Minibinder variants against the bacterial ribonuclease VapC

Target, VapC: MYLLDTNVVSELRKGDRANSGVRRFFAALAAEEIYLAVQTVGEIRRGLENVRGRGDMAQAKRLEDWLDALVADYADRILGFDIDCAQVWGRLMSPNPHHPIDKQIAAIGLIYDLTIVTRNTEDFRGAGARVINPFD

Starting binder: SITLEDLFELFVQEYIDGGGGLTPEEAKEIALKLFRILARRQREFRRKFRKARGEPDTDEEEKAADEALDRRLQ

The two are predicted to dock like this:
Amino acid sequence: MYLLDTNVVSELRKGDRANSGVRRFFAALAAEEIYLAVQTVGEIRRGLENVRGRGDMAQAKRLEDWLDALVADYADRILGFDIDCAQVWGRLMSPNPHHPIDKQIAAIGLIYDLTIVTRNTEDFRGAGARVINPFD
Amino acid sequence: SITLEDLFELFVQEYIDGGGGLTPEEAKEIALKLFRILARRQREFRRKFRKARGEPDTDEEEKAADEALDRRLQ
């Protein structure tokens, strides 16, 4: 079972124009095997608010409509960050506090025994979670 | 693939390699606190996942793994 990083979720938005490796990876999975972290929802919201703040209202609306659909589609497969995740996260943040959001996603991946799917496997190096890059 | 046991050994080694001068026994004791959390939560999630699919709540392989992990945590 898999936990998608934000860059993979963003790539899936492209549909038929998405990277071929990502499309093949997803075609092989059942929907119930795929999970998102609440941090990914937060990262997407941050990105669309930055677009809105620059005045690109059309793109901000497209991103918001897409985010609303994503949240509805994944509903019960968006994993929260609870007190047990926080304990694991604190361990991952010492002694190196870099990449705090990625390490929160890694903590969720450890708690739920999920393989992290990301373009940037180096950002999860040493976090102890299983990590794969589906991009070709 | 990385098992929970592999991860435990990795964290024990990281505590030993740290600047605190921990003995292997001290490092294991510290690592066990976090791994009790992981073992419990992963087991809970697997049970929820099986239940949602109408699969049996009891699995001989999972029971054996749970018992082995409980012994390790003692």
């Amino acid at each position: 079972m898999y936990l998608l990083d934000t860059n993979v979720v963003s790539e899936l938005r492209k549909g038929d124009r998405a990277n071929s490796g990502v499309r093949r990876f997803f075609a092989a999975l059942a929907a119930e095997e795929i999970y998102l972290a609440v941090q990914t929802v937060g990262e997407i919201r941050r990105g669309l608010e930055n677009v809105r703040g620059r005045g690109d209202m059309a793109q901000a609306k497209r991103l918001e409509d897409w985010l609303d659909a994503l949240v509805a589609d994944y509903a019960d497969r968006i994993l929260g960050f609870d007190i047990d995740c926080a304990q694991v996260w604190g361990r991952l943040m010492s002694p190196n506090p870099h990449h705090p959001i990625d390490k929160q996603i890694a903590a969720i991946g450890l708690i739920y025994d999920l393989t992290i799917v990301t373009r940037n496997t180096e950002d999860f190096r040493g976090a102890g979670a299983r990590v794969i890059n589906p991009f070709d | 693939s990385i098992t929970l046991e592999d991860l435990f050994e990795l964290f024990v080694q990281e505590y030993i390699d740290g600047g605190g001068g921990l003995t292997p026994e001290e490092a294991k004791e510290i690592a066990l606190k976090l791994f009790r959390i992981l073992a419990r939560r992963q087991r809970e999630f697997r049970r929820k996942f099986r239940k949602a699919r109408g699969e049996p709540d009891t699995d001989e392989e999972e029971k054996a793994a749970d018992e082995a992990l409980d012994r390790r945590l003692q």

All structures and effects on binding described here came from a prediction model and should be read as plausible estimates, not measurements.

Step 1. Leu7Glu+Glu14Val scored far below the starting binder, which remained the running best. Both changes lay in the binder's first helix. Leu7 had rested against Gly128 in a target loop, whereas Glu7 lay against the target's Leu110, probably a poor setting for a carboxylate. Val14 could not keep the salt bridge from Glu14 to the target's Arg91 and only grazed that residue and Ser94. The binder's Tyr15 also lost its hydrogen bond to Arg91. The cost could not be divided between the two changes.

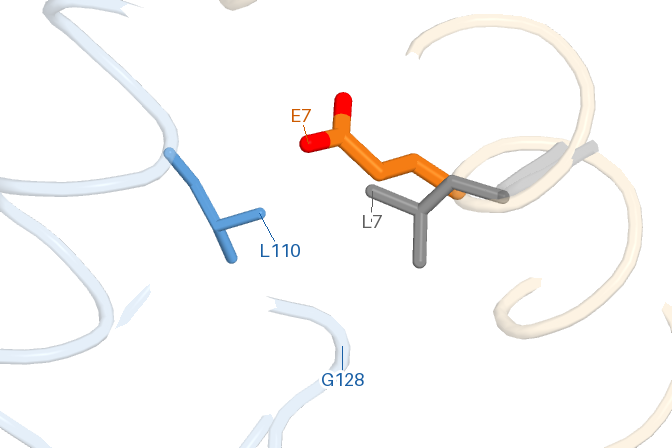
Leu7Glu beside target Leu110 and Gly128, with the old side chain in gray, the new one in orange and target residues in blue. Throughout, dashed lines are the polar contacts of just the one model drawn; the discussion ignores those that don't recur across predictions.

Step 2. Ile2Tyr+Arg41Trp was strongly disfavored by the calculation and was dropped. Arg41, in the binder's second helix, had formed salt bridges with the target's Asp82 and Asp84, packed against Asp84 and Ile111, and hydrogen-bonded to Tyr112. Ile2, in the binder's opening loop, had made a backbone hydrogen bond to the target's Arg130. The variant could not be placed reliably, so its contacts were unknown. A bulky, neutral indole seemed a poor substitute for a flexible cation beside two aspartates, although Tyr2 may also have contributed.

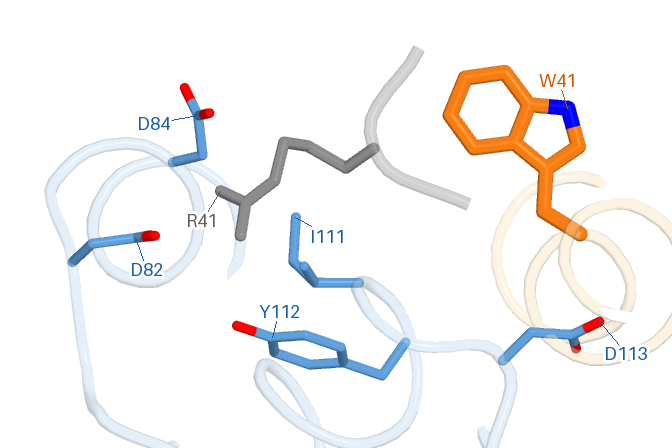
Arg41Trp, with the variant laid onto the earlier design's pose, beside target Asp82, Asp84, Ile111, Tyr112 and Asp113.

Step 3. With Leu10Lys+Phe49Leu, predicted affinity rose, and the variant became the running best. Leu10, in the binder's first helix, had made no lasting contact with the target, but Lys10 hydrogen-bonded to the backbone of the target's Gly126. A long side chain ending in an amine is well suited to reaching a loop carbonyl. In the second helix, Leu49 packed against the target's Met1 as Phe49 had. The binder's Arg53 lost its salt bridge to the target's Glu32, apparently an affordable loss. The new hydrogen bond was a plausible source of the gain, though neither change was tried alone.

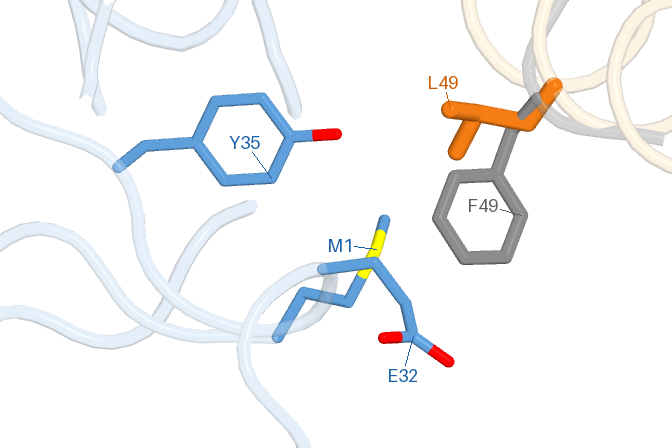
Phe49Leu with target Met1, Glu32 and Tyr35.

Step 4. Lys10Asp+Arg41Lys gave a far poorer predicted binder than the running best and was not kept. No dependable binding arrangement emerged, so any explanation rested on the old contacts. Aspartate at binder position 10 could not donate the hydrogen bond that lysine had made to the target's Gly126. Lysine at position 41 kept the positive charge but lacked the broad guanidinium group that had probably let arginine engage the target's Asp82, Asp84 and Tyr112 together. Either loss, or both, could have been responsible.

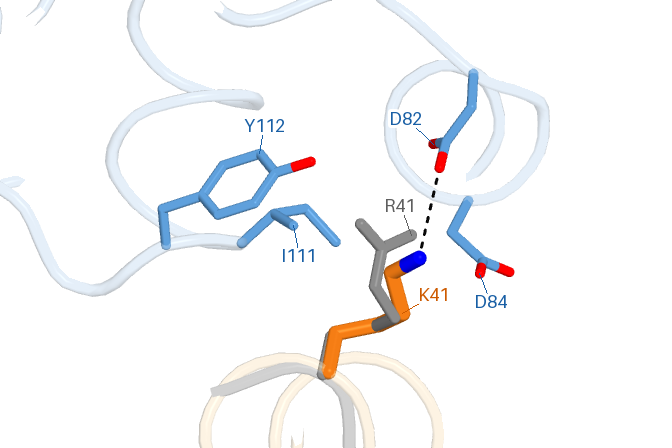
Arg41Lys with target Asp82, Asp84, Ile111 and Tyr112.

Step 5. Ile2Thr+Glu5Arg scored about level with the running best and was not carried forward. The binder's Ile2 had packed against the target's Arg130 and made a backbone hydrogen bond to it. Thr2 lay against the target's Gly128 instead, while the binder's Ser1 took up contact with Arg130. Position 5, in the first helix, had no steady partner on the target with either charge. The binder's amino terminus thus seemed able to meet this loop in more than one way.

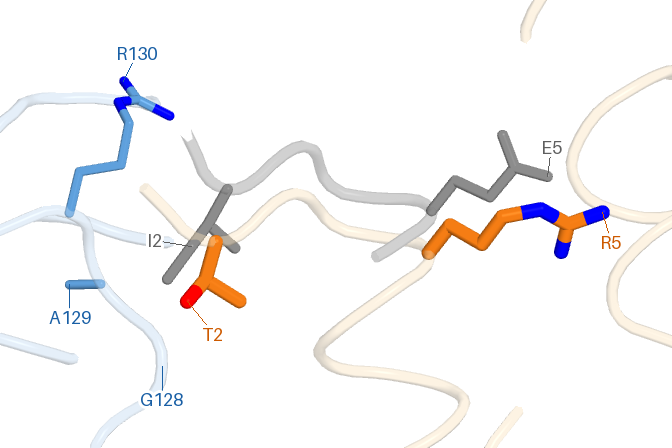
Ile2Thr+Glu5Arg with target Gly128, Ala129 and Arg130.

Step 6. Ile37Asn+Gln42Asn made predicted affinity fall sharply, and the running best stood. In the binder's second helix, Ile37 had packed against the target's Asp84 and Gln87, while Gln42 had hydrogen-bonded to the backbone of the target's Leu110 and leaned on Asp113. The model found no trustworthy placement for the variant. Asparagine may have offered too little nonpolar surface at position 37 and too little reach at position 42, and its low helix propensity could have hurt at both.

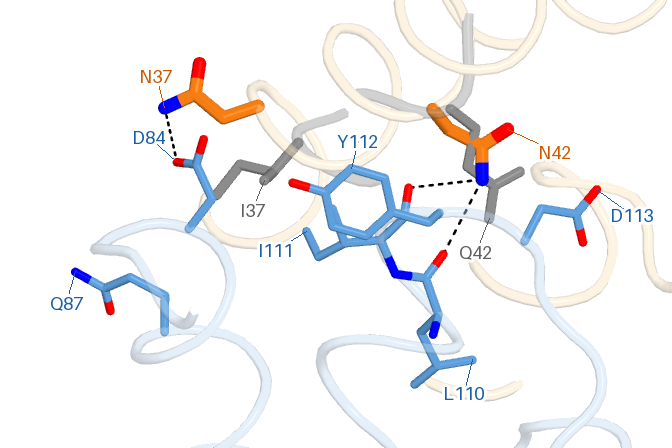
Ile37Asn+Gln42Asn with target Asp84, Gln87, Leu110, Ile111, Tyr112 and Asp113.

Step 7. Pro24Leu+Ile30Leu was strongly favored by the calculation and became the running best. Both positions lay early in the binder's second helix, and neither held a steady contact with the target before or after. Elsewhere, the binder's Lys10 gained packing against the target's Gly128, and the binder's Tyr15 lost its hydrogen bond to the target's Arg91. These small shifts did not explain so large a gain. Leucine generally suits a helix better than proline or isoleucine, so the pair may have acted through the binder's own fold.

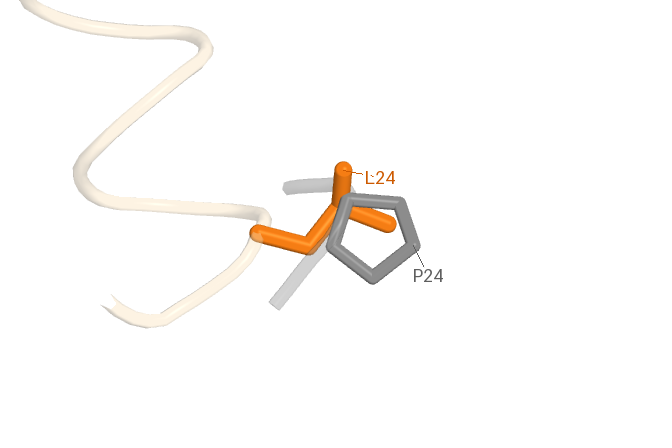
Pro24Leu, with no target residue close enough to be drawn.

Step 8. Phe35Ile+Gln42Arg scored above the running best and replaced it. Binder position 35, in the second helix, had no regular contact with the target in either form. Arg42 kept the glutamine's hydrogen bond to the backbone of the target's Leu110 and its packing against Asp113, and it added a salt bridge to that aspartate. Arginine can donate to a backbone carbonyl while pairing with a nearby acid, which made it the likelier contributor, although an indirect effect of Ile35 remained possible.

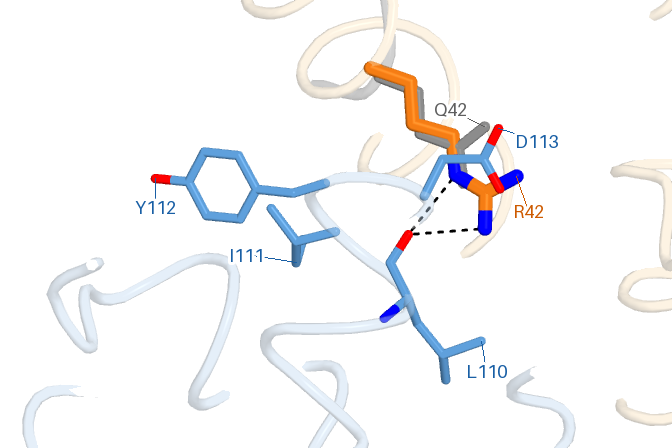
Gln42Arg with target Leu110, Ile111, Tyr112 and Asp113.

Step 9. Tyr15Asp+Arg40Thr was a poorer predicted binder and was set aside. In the binder's first helix, Asp15 replaced the tyrosine's packing against the target's Arg91 with a salt bridge. In the second, Thr40 gave up the arginine's salt bridge to the target's Asp84 and found no steady substitute. The binder also gained a backbone hydrogen bond from Phe11 to Arg91 and packing from Leu34 to the target's Gln87. These additions apparently did not repay the loss of the aromatic ring, the Asp84 pairing, or both.

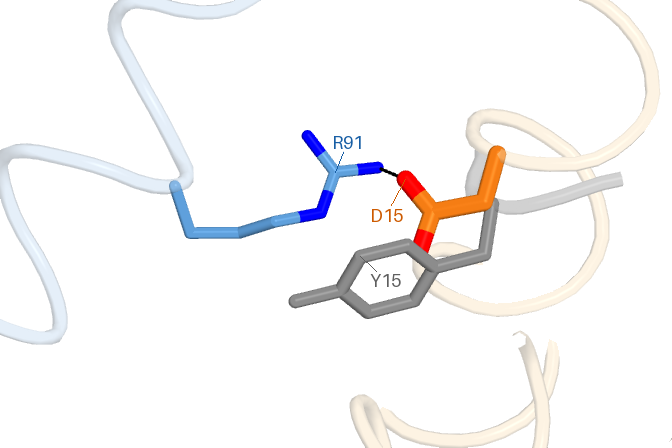
Tyr15Asp with target Arg91.

Step 10. Glu14Thr+Arg41Met scored far below the running best and was discarded. The binder's Met41 still packed against the target's Asp84 and Ile111, but the salt bridges to Asp82 and Asp84 and the hydrogen bond to Tyr112 were gone. Thr14 only brushed the target's Arg91, with which Glu14 had paired. The binder's Ser1 gained a hydrogen bond to the target's Asp113, while its Leu7 came away from the target's Gly128. Methionine seemed to reproduce only the nonpolar part of arginine's role, though the change at position 14 may have added to the cost.

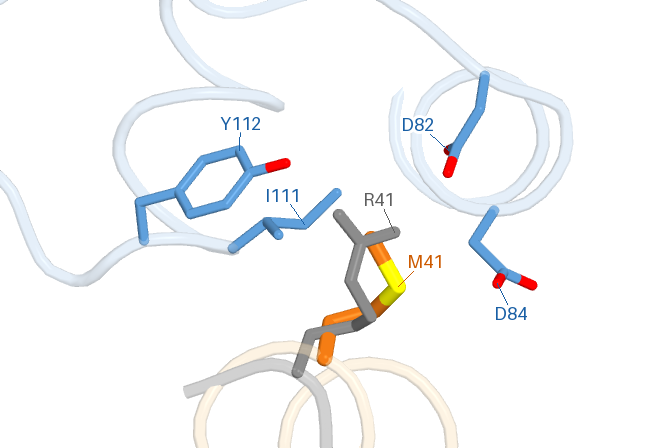
Arg41Met with target Asp82, Asp84, Ile111 and Tyr112.

Step 11. After Leu34Pro+Phe45Tyr, predicted affinity fell steeply, and neither change was retained. The binder's Pro34 still touched the target's Arg91, but proline lacks the amide hydrogen needed in the middle of a helix and may have distorted the second one. Farther along that helix, Phe45 had packed against the target's Met1, Tyr35 and Tyr112. Tyr45 packed only against Tyr112 and hydrogen-bonded to Tyr35. Distant contacts shifted too: the binder's Leu7 and Lys10 lost their packing against the target's Gly128 as Ile2 gained it, Phe11 met the target's Leu92, and Tyr15 regained its hydrogen bond to Arg91. A strained helix and poorer aromatic packing were both credible causes.

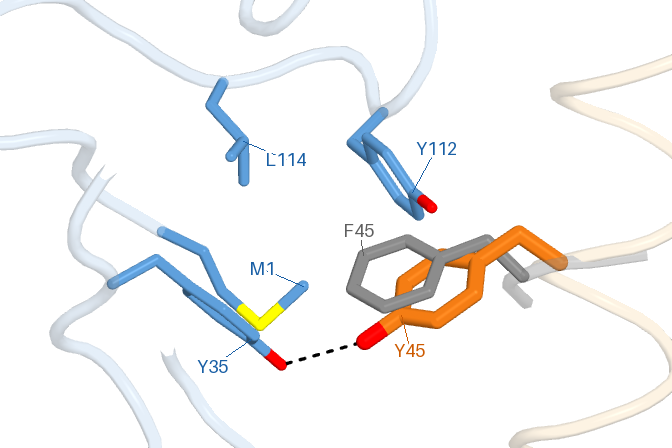
Phe45Tyr with target Met1, Tyr35, Tyr112 and Leu114.

Step 12. Lys10Leu+Phe45Leu was heavily disfavored by the calculation, leaving the running best in place. The binder's Lys10 had hydrogen-bonded to the backbone of the target's Gly126 and lain along Ala127 and Gly128, whereas Leu10 scarcely reached that loop. Leu45 kept contact with the target's Tyr112 but lost Met1 and Tyr35. Hydrophobicity alone appeared insufficient: leucine had neither a side-chain donor for the loop nor a ring wide enough to span the aromatic patch, though the share of each loss was unknown.

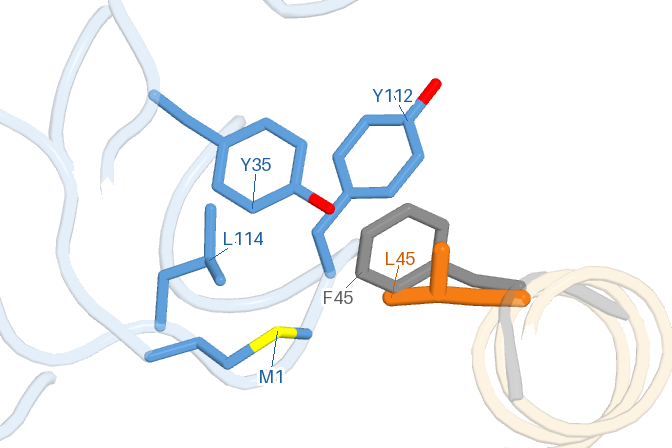
Phe45Leu with target Met1, Tyr35, Tyr112 and Leu114.

Step 13. Phe11Trp+Arg41Leu produced a much poorer predicted binder and was dropped. Trp11, in the binder's first helix, packed against the target's Arg91 as Phe11 had. Leu41, like methionine, kept the packing against the target's Asp84 and Ile111 but none of arginine's polar bonds. The binder's Ile2 moved from the target's Arg130 to Gly128, Leu7 left Gly128, and Leu38 gained contact with the target's Val88. The repeated pattern pointed to the polar network of Arg41, although every replacement there had come with a second change.

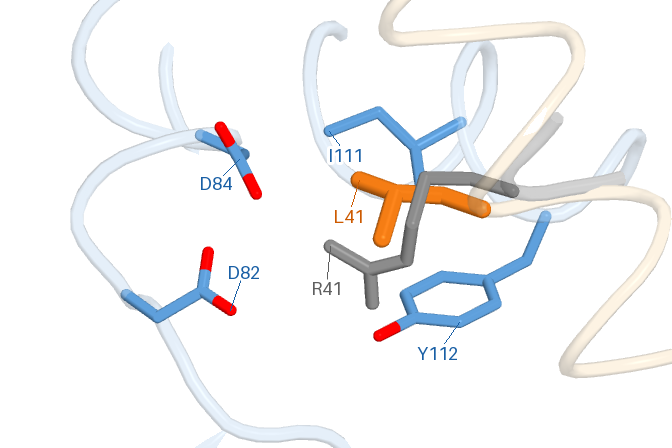
Arg41Leu with target Asp82, Asp84, Ile111 and Tyr112.

Step 14. Leu7Ile+Asp66Asn scored below the running best and was not adopted. The binder's Leu7 had spanned the target's Leu110 and Gly128, but Ile7 reached only Leu110. Position 66, in the binder's third helix, made no persistent target contact either way, and the binder's Leu34 gained packing against the target's Gln87. Branching closer to the backbone may have made isoleucine a poorer fit despite its equal size, though Asn66 could have affected the fold.

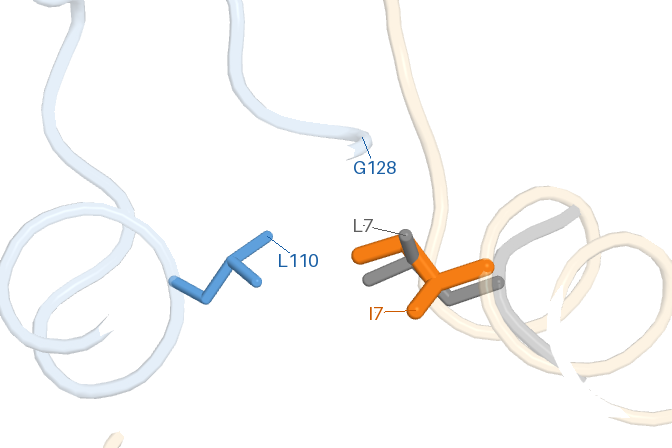
Leu7Ile with target Leu110 and Gly128.

Step 15. Glu14Asp+Leu49Val left predicted affinity about unchanged, and the running best was kept. The shorter Asp14 lost the salt bridge to the target's Arg91 and hardly touched it. Val49 still packed against the target's Met1, and the binder's Ile37 lost contact with the target's Gln87. Unless valine had compensated, the Glu14 salt bridge was worth little. This suggested that the large losses in steps 1 and 10 owed more to the changes at binder positions 7 and 41.

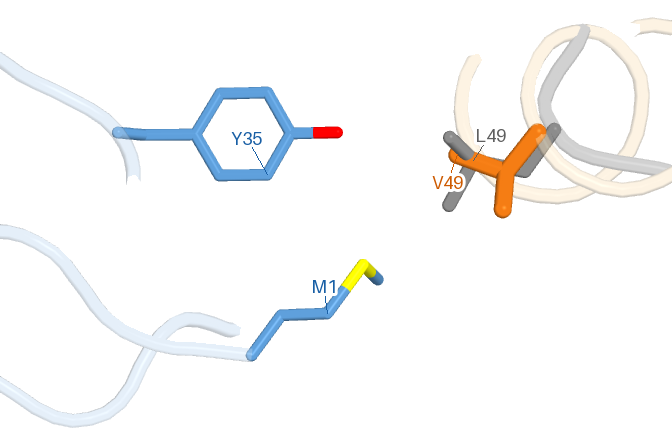
Leu49Val with target Met1 and Tyr35.

Step 16. Arg42Gln+Arg53Asn was disfavored by the calculation and was not kept. The binder's Gln42 retained the hydrogen bond to the backbone of the target's Leu110 and the packing against Asp113, but lost the salt bridge. Arg53, late in the second helix, had only skimmed the target's Met1, and Asn53 had no steady partner. New packing from the binder's Ile2 and Leu38 to the target's Gly128 and Val88, respectively, did not make up the difference. Together with step 8, this supported a positive charge at position 42 without isolating its effect.

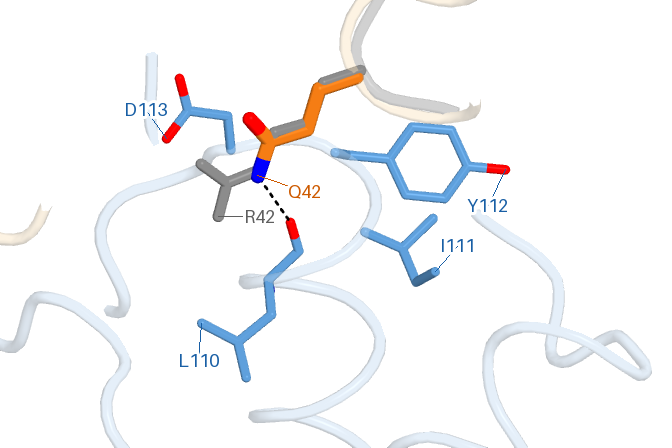
Arg42Gln with target Leu110, Ile111, Tyr112 and Asp113.

The best design overall came from step 8 and carried Leu10Lys+Pro24Leu+Ile30Leu+Phe35Ile+Gln42Arg+Phe49Leu. It scored far above the starting binder, and its interface was predicted with confidence.

Final binder: SITLEDLFEKFVQEYIDGGGGLTLEEAKELALKLIRILARRRREFRRKLRKARGEPDTDEEEKAADEALDRRLQ

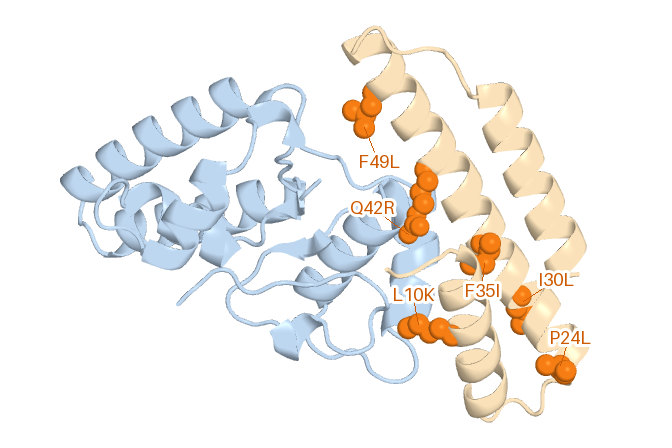
The whole final complex, with the target in pale blue, the binder in pale orange and the side chains that differ from the start as orange spheres.

The predictions favored a binder whose second helix met the target's acidic residues with arginines: Arg41 against Asp82 and Asp84, Arg40 against Asp84, and Arg42 against Asp113. Nonpolar side chains on that helix completed the surface, with Ile37 on the target's Asp84 and Gln87, Leu38 on its Leu110 and Ile111, and Phe45 across its Met1, Tyr35 and Tyr112. Binder position 49 seemed to accept either leucine or valine against Met1. Away from the interface, leucines at binder positions 24 and 30 were favored as a pair.

On the binder's first helix, the predictions favored Leu7 between the target's Leu110 and Gly128, and Lys10 donating to the backbone of the target's Gly126. The binder's Phe11 and Tyr15, joined by Leu34, packed around the target's Arg91, while the salt bridge from Glu14 appeared dispensable. Because changes came in pairs, the warnings remained inferences: the calculations argued against replacing Arg41, even with lysine, against tyrosine or leucine at position 45, against an acidic or beta-branched residue at position 7, against removing the donor at position 10, and against proline or asparagine in the middle of the second helix.